# Substitutions in a nanobody against a taurine dioxygenase

The target is alpha-ketoglutarate-dependent taurine dioxygenase from Deinococci.

Target sequence: MSAPNALFDLAVNRAAGVLRGLRPTDRAAALREWHARTRFARRVPLEAVVACLEGRPEGGEWHWSGGPQGAWLPGRAPFP

Starting nanobody, numbered sequentially along the chain: EVQLQASGGGLVQAGGSLRLSCAASGSDPIINAMAWYRQSPGKERELVAKSSILSTTIADSVKGRFTISNDAAKNTVDLQMNSLKPEDTAVYYCNAFVRRAGEGRLTFYSVWGQGTQVTVSS

Structure prediction before any mutation:
């Protein structure tokens, strides 16, 4: 598993842990706070994490910015 | 690509039980959620049960009678159907919400299996 994909999976797994035991009405705020305060998680868009956790049909496309210090960005990769 | 194979349908007497199984296959599938839908003639396809990382949803019409279970290691989801009624007669479809991971890319999409007929006789 590539390092960008491992980072993505880590973010999803940690977010799932944050939500465990919370009422549905508390989940959005808790995720936003966790995402804002967690350095590695800010490299993964919160929208992508939520799509995974809920299993939504409108998941979208995401791409890695490049390099070991990159981040996941929304949209298709900029290919020639 | 991800492919879904549904099995376990058939003819059963009212009050009986059936277990449907859906297996996902293909290169590098990461399944975020799996679901069972059903469709009777002349009606819209309706959700029966869905299992995601966060929660399980069961349609009100089958609560207490149907149970969804998954095995993430095997990429399977089963629907245990008990106390079957004639109104449960339908084609049952499994559905998976998946992500495809490539080098530095992710896409999310939905995949449907072939239907399996369930017929409940009175």
């Amino acid at each position: 598993m590539s390092a960008p994909n491992a980072l993505f999976d880590l973010a999803v797994n940690r977010a799932a842990g944050v939500l465990r035991g919370l009422r549905p009405t508390d989940r959005a705020a808790a995720l936003r706070e966790w995402h804002a305060r967690t350095r590695f998680a800010r490299r993964v868009p919160l929208e992508a994490v939520v799509a995974c956790l809920e299993g939504r049909p409108e998941g979208g496309e995401w791409h890695w910015s490049g390099g070991p210090q990159g981040a996941w960005l929304p949209g298709r990769a900029p290919f020639p | 690509e991800v492919q879904l194979q549904a099995s376990g349908g058939g003819l059963v007497q009212a009050g009986g039980s059936l277990r449907l199984s859906c297996a996902a296959s293909g290169s590098d599938p990461i399944i975020n959620a799996m679901a069972w839908y059903r469709q009777s003639p002349g009606k819209e396809r309706e959700l029966v049960a869905k299992s995601s990382i966060l929660s399980t949803t069961i349609a009100d019409s089958v609560k207490g009678r149907f149970t969804i279970s998954n095995d993430a290691a095997k990429n399977t989801v089963d629907l245990q159907m008990n106390s079957l009624k004639p109104e449960d007669t339908a084609v049952y479809y499994c559905n998976a919400f998946v992500r495809r991971a490539g080098e530095g890319r992710l896409t999310f999409y939905s995949v449907w299996g072939q239907g399996t007929q369930v017929t409940v006789s009175s």

All structures and effects on binding are computed predictions, and none has been measured.

## Trial 1: N32V, F97V, R99I, L106M

Predicted binding is greatly reduced by these substitutions. In the starting binder, CDR3 residue R99 forms a salt bridge with target D9, while F97 lies against target G55, R56 and P57. Isoleucine cannot pair with aspartate, and valine offers less surface than phenylalanine. Either loss could matter, but the variant cannot be placed reliably on the target.

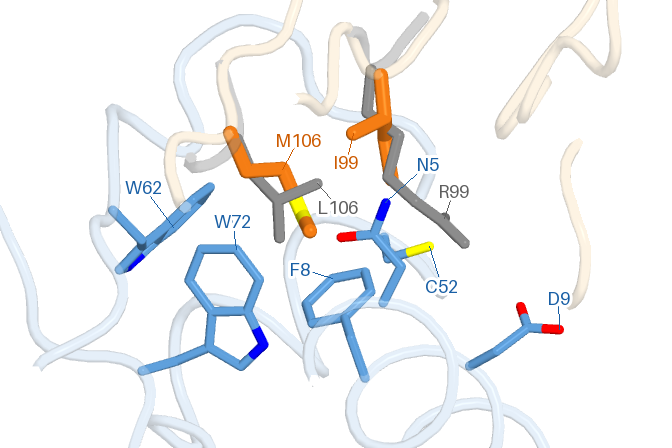
Binder L106M and R99I, with old side chains gray and new ones orange, near target F8, D9 and W72 in blue. The close-ups each come from a single predicted structure, whose polar contacts are dashed; the text goes by what most predictions agree on, which may be fewer bonds.

## Trial 2: R99S, F108Y

This CDR3 pair is predicted to be very harmful. Serine removes the charge facing target D9, and tyrosine adds a hydroxyl to a ring that sits among target A51, C52, G59 and W62. The modelled complex is too uncertain to show the new contacts.

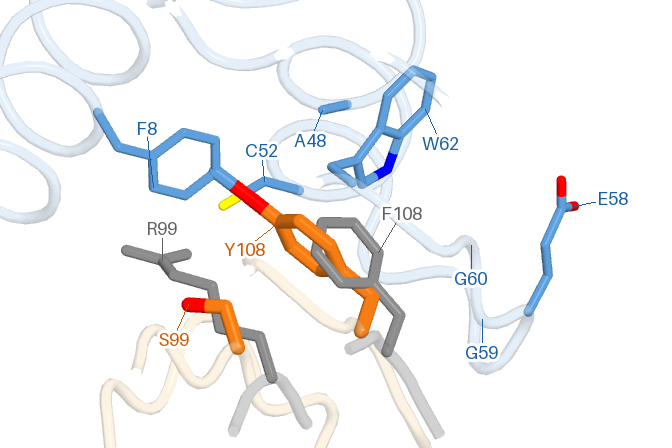
Binder F108Y and R99S with target F8, C52, G59 and W62.

## Trial 3: I30R, A101Y

Predicted affinity is much higher, and this variant becomes the parent sequence. In CDR1, I30 has no stable partner, whereas R30 forms a salt bridge with target D9. In CDR3, A101 only grazes target N5, while Y101 packs against target N5, F8, D9 and W72 and hydrogen-bonds to D9. Both charge pairing and aromatic packing plausibly help along this helix.

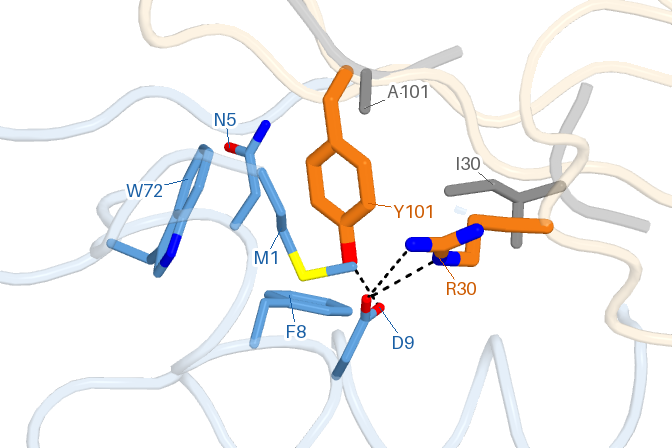
Binder A101Y and I30R with target N5, F8, D9 and W72.

## Trial 4: N32M, R99V, R105L, L106W

The variant is far inferior by the score. Binder V99 loses the salt bridge to target D9, and Y101 stops packing against target F8, D9 and W72. The larger W106 reaches target C52 and L105 meets target E61, but these additions apparently do not compensate.

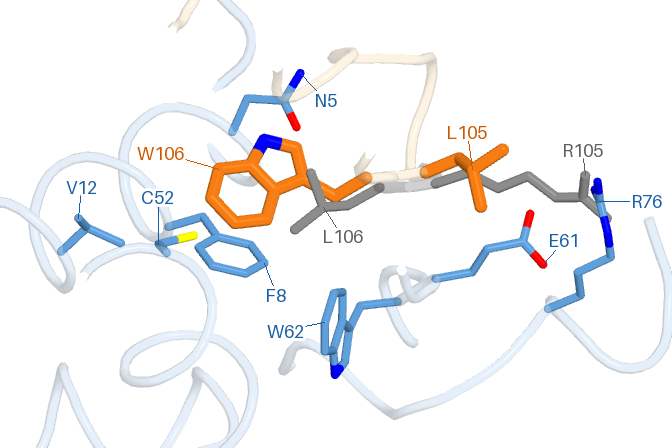
Binder L106W and R105L with target F8, C52, E61 and W62.

## Trial 5: G104N, L106V, T107R, F108V

Together these CDR3 substitutions improve predicted binding, and all enter the parent sequence. N104 keeps glycine's backbone pairing with target W64, adding a hydrogen bond to target S2 and packing against P4 and W64. V106 and V108 pair with the backbone of target W62 and G60, while R107, like threonine, rests on target E61. Valine's preference for extended conformations may suit this strand pairing, although no substitution is tested separately.

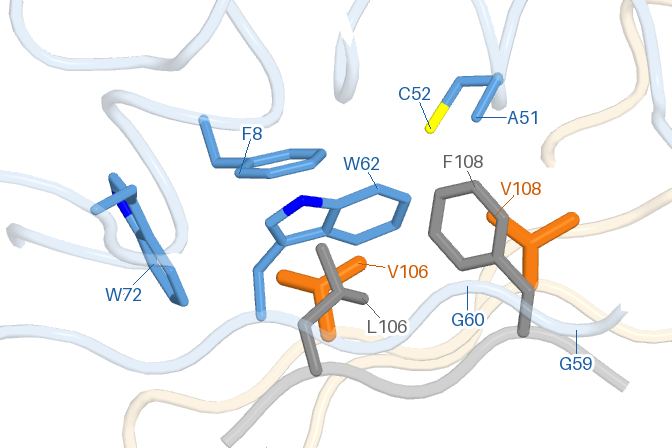
Binder F108V and L106V with target F8, C52, G60, W62 and W72.

## Trial 6: N32H, S55Y, R99Y, V106W

Predicted affinity is much lower. In the parent sequence, S55 of CDR2 hydrogen-bonds to target E54, and R99 engages target D9 and N13. Bulky rings may disrupt these polar contacts, but no dependable arrangement of the complex emerges to confirm it.

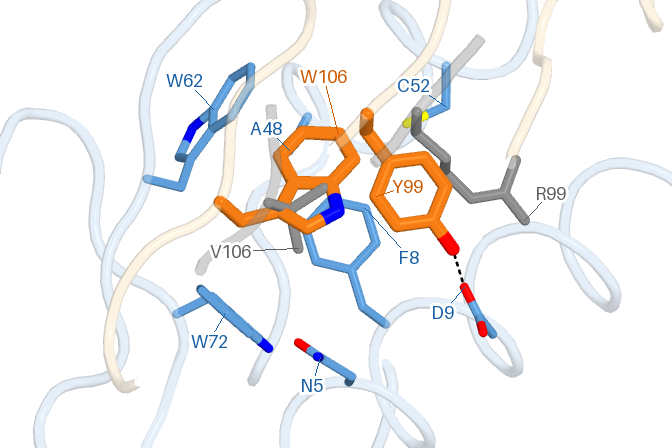
Binder V106W and R99Y with target F8, D9, W62 and W72.

## Trial 7: R30S, N32L, S52Y, R107W

These substitutions sharply reduce predicted binding. Binder S30 gives up the salt bridge to target D9, and I53 loses its contacts with target L19, R20 and R27. Y52 and W107 still meet target E54 and E61, respectively, so their extra bulk finds no new partner.

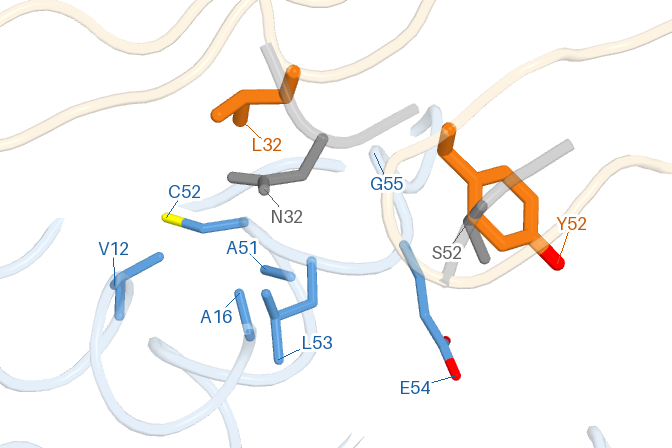
Binder N32L and S52Y with target C52, L53 and E54.

## Trial 8: G102S, V106L

The combination is predicted to be strongly harmful. Binder S102 lacks glycine's backbone hydrogen bond to target N5, although L106 keeps valine's contacts and adds packing against target W62. Elsewhere, I53 leaves target L19 and R20. CDR3 may need glycine's flexibility at 102, but the leucine could also contribute.

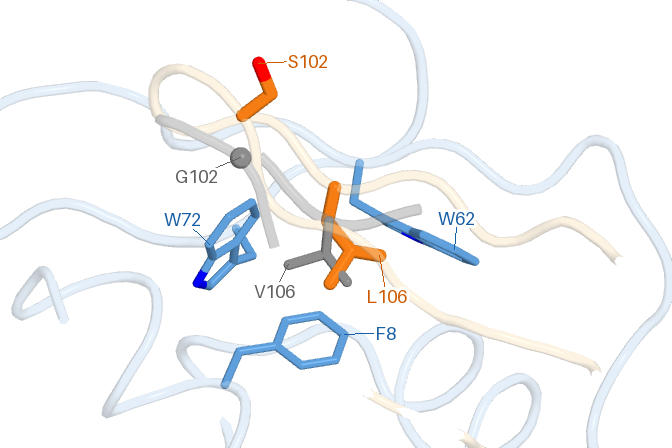
Binder V106L and G102S with target F8, W62 and W72.

## Trial 9: L54N

L54N lowers predicted affinity. This CDR2 leucine lies against target L31, V50, L53 and E54. Asparagine gains backbone hydrogen bonds to target R27 and L53 and touches L19, but leaves L31 and V50. The largely nonpolar patch appears to prefer a hydrophobic side chain.

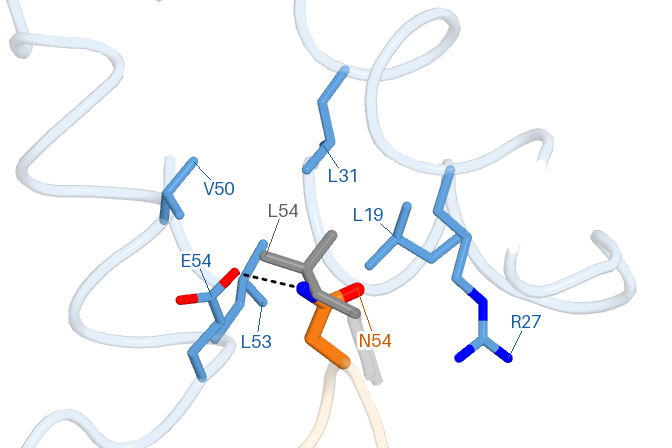
Binder L54N with target L19, R27, L31, V50 and L53.

## Trial 10: R99P, Y101M, V106Q, R107I

This variant is inferior by the score. Binder P99 and M101 lose the polar contacts with target D9, and Q106 no longer pairs with target W62. I107 moves from target E61 to F8, A48, C52 and W62, suggesting a rearranged CDR3 whose new packing does not repay those losses.

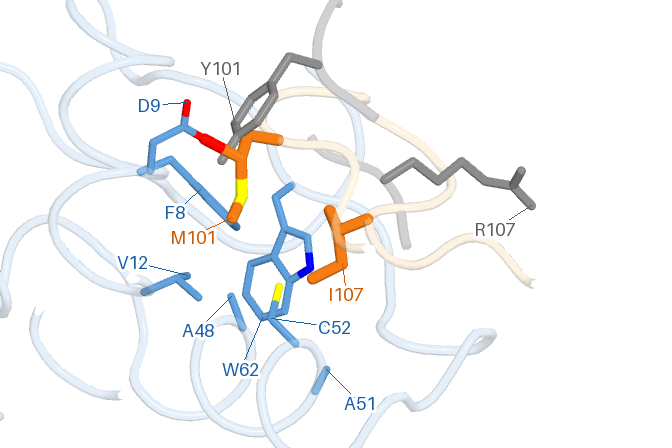
Binder Y101M and R107I with target F8, A48, C52 and W62.

## Trial 11: G102E, V106Y

Predicted binding is greatly reduced. Binder Y106 retains valine's partners, but E102 loses the backbone hydrogen bond to target N5. The parallel with trial 8 supports a role for glycine, though both trials also enlarge residue 106.

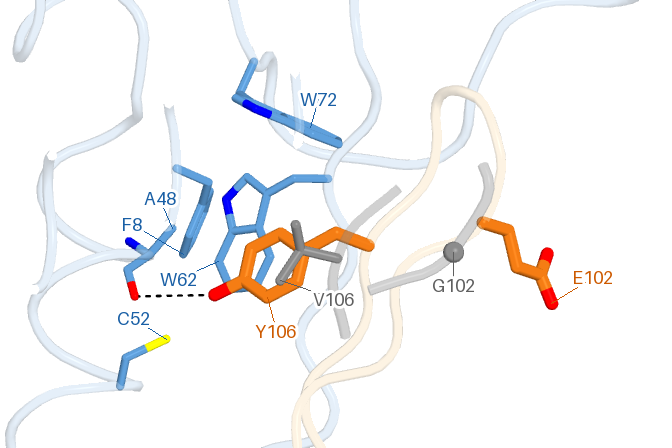
Binder V106Y and G102E with target F8, W62 and W72.

## Trial 12: K50Q, L54D

This CDR2 pair is predicted to be harmful. K50 hydrogen-bonds to the backbone of target E54 and G55, whereas the shorter glutamine makes no lasting contact. D54 gains a salt bridge with target R27 and touches A16, but forfeits leucine's packing, consistent with a hydrophobic preference here.

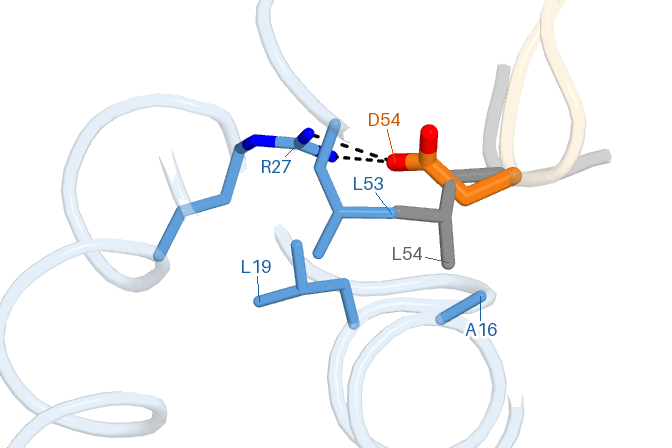
Binder L54D with target A16, L19, R27 and L53, the old binder overlaid on the new pose.

## Trial 13: R100Y, Y101A, N104G, V106L

Predicted affinity is far lower. Binder residue 100 has no consistent partner in either form, and the other substitutions restore starting residues. A101 loses target F8 and D9, while G104 retains only its backbone pairing with target W64. The missing side chains probably account for part of the decline.

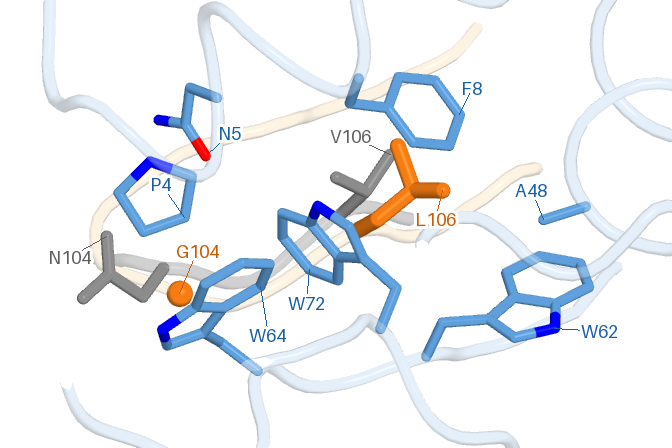
Binder V106L and N104G with target P4, F8, W62 and W64.

## Trial 14: S52A

S52A is superior by the score and joins the parent sequence. Both serine and alanine rest against target E54, so the direct contact does not explain the gain. Removing the hydroxyl may let CDR2 settle differently: binder I53 gains backbone pairing with target L53, N32 hydrogen-bonds to target R20, and A33 meets target E54, although I53 and L54 lose some packing.

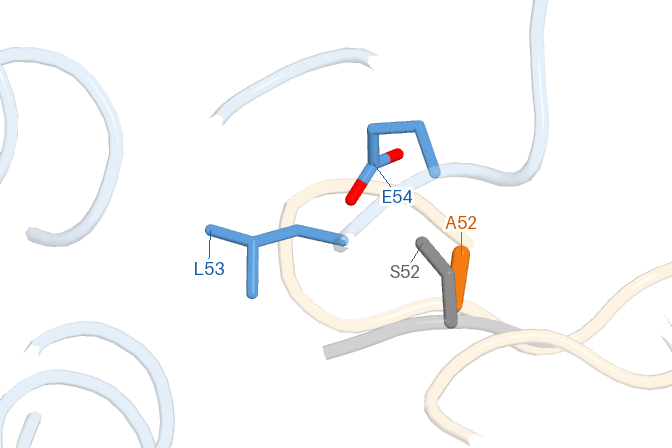
Binder S52A with target L53 and E54.

## Trial 15: R105S, Y109F

Predicted binding is essentially unchanged, and the parent sequence is retained. In CDR3, S105 exchanges packing against target H63 for a backbone hydrogen bond to target N5. Y109 has no stable contact and F109 only brushes target P57, suggesting that the hydroxyl contributes little.

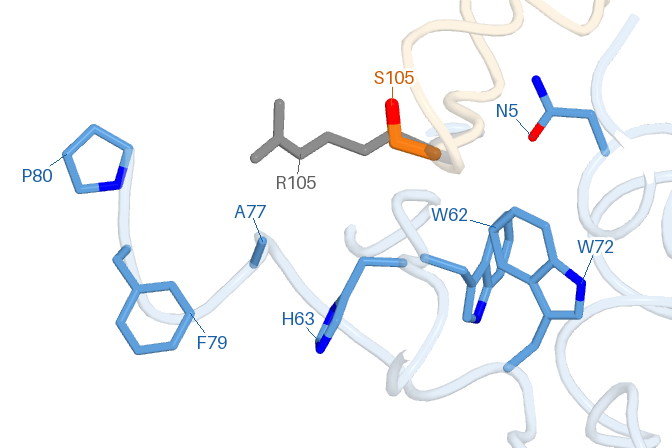
Binder R105S with target N5, W62, H63 and W72.

## Trial 16: R105S

Alone, R105S is predicted to be harmless but offers no clear gain, so it is not carried forward. The same exchange of target H63 for N5 occurs, implying that the arginine's length and charge are dispensable.

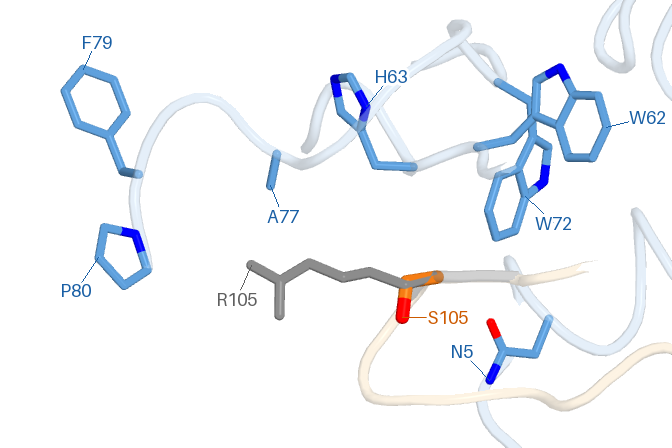
Binder R105S near target N5, H63 and A77.

## Trial 17: N32V, R99I, R105S, R107Y

The variant is markedly inferior by the score. Binder V32 and I99 both touch target C52, but V32 loses the hydrogen bond to target R20, and I99 loses the polar contacts with target D9 and N13. Y107 still meets target E61. Since R105S alone is tolerated, the lost polar contacts are a likely cause.

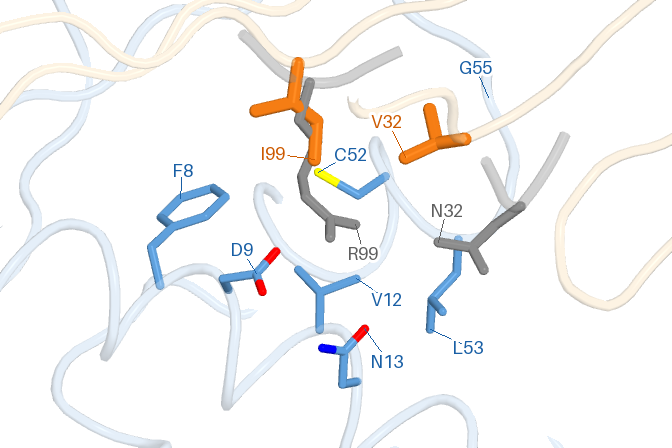
Binder R99I and N32V with target D9, N13, C52 and L53.

## Final design: I30R, S52A, A101Y, G104N, L106V, T107R, F108V

The best design combines trials 3, 5 and 14. Its predicted affinity is much higher than that of the starting nanobody, and its interface is modelled with confidence.

Final sequence: EVQLQASGGGLVQAGGSLRLSCAASGSDPRINAMAWYRQSPGKERELVAKSAILSTTIADSVKGRFTISNDAAKNTVDLQMNSLKPEDTAVYYCNAFVRRYGENRVRVYSVWGQGTQVTVSS

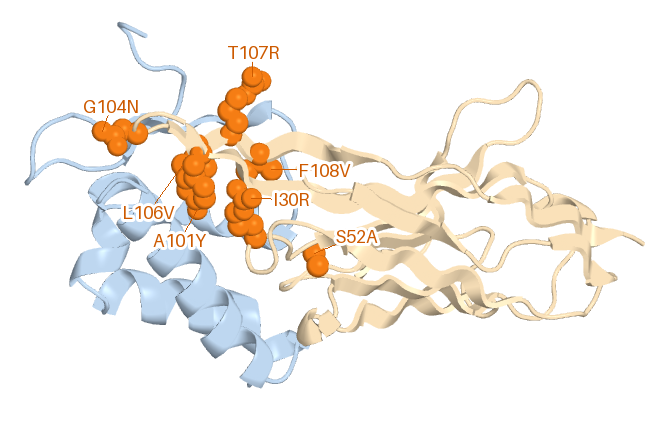
The final complex, with the target pale blue, the binder pale orange and side chains that differ from the start as orange spheres.

The predictions favor a CDR3 that engages both the target's N-terminal helix and its G59–W64 strand. Along the helix, this means arginine at 99 for target D9 and N13, tyrosine at 101 for target F8 and D9, and glycine at 102 beside target N5. Binder R30 arrives with Y101, but its salt bridge is absent from the final model. Along the strand, N104, V106 and V108 supply backbone pairing, while position 105 tolerates serine.

In CDR2, the predictions favor a small alanine at 52, a hydrophobic leucine at 54 and, less certainly, a lysine at 50 to reach the target backbone. They disfavor asparagine or aspartate at 54, replacement of R99, Y101 or G102, and side chains larger than valine at 106. Only S52A, L54N and R105S are tested alone, so the other preferences are inferred from combined substitutions.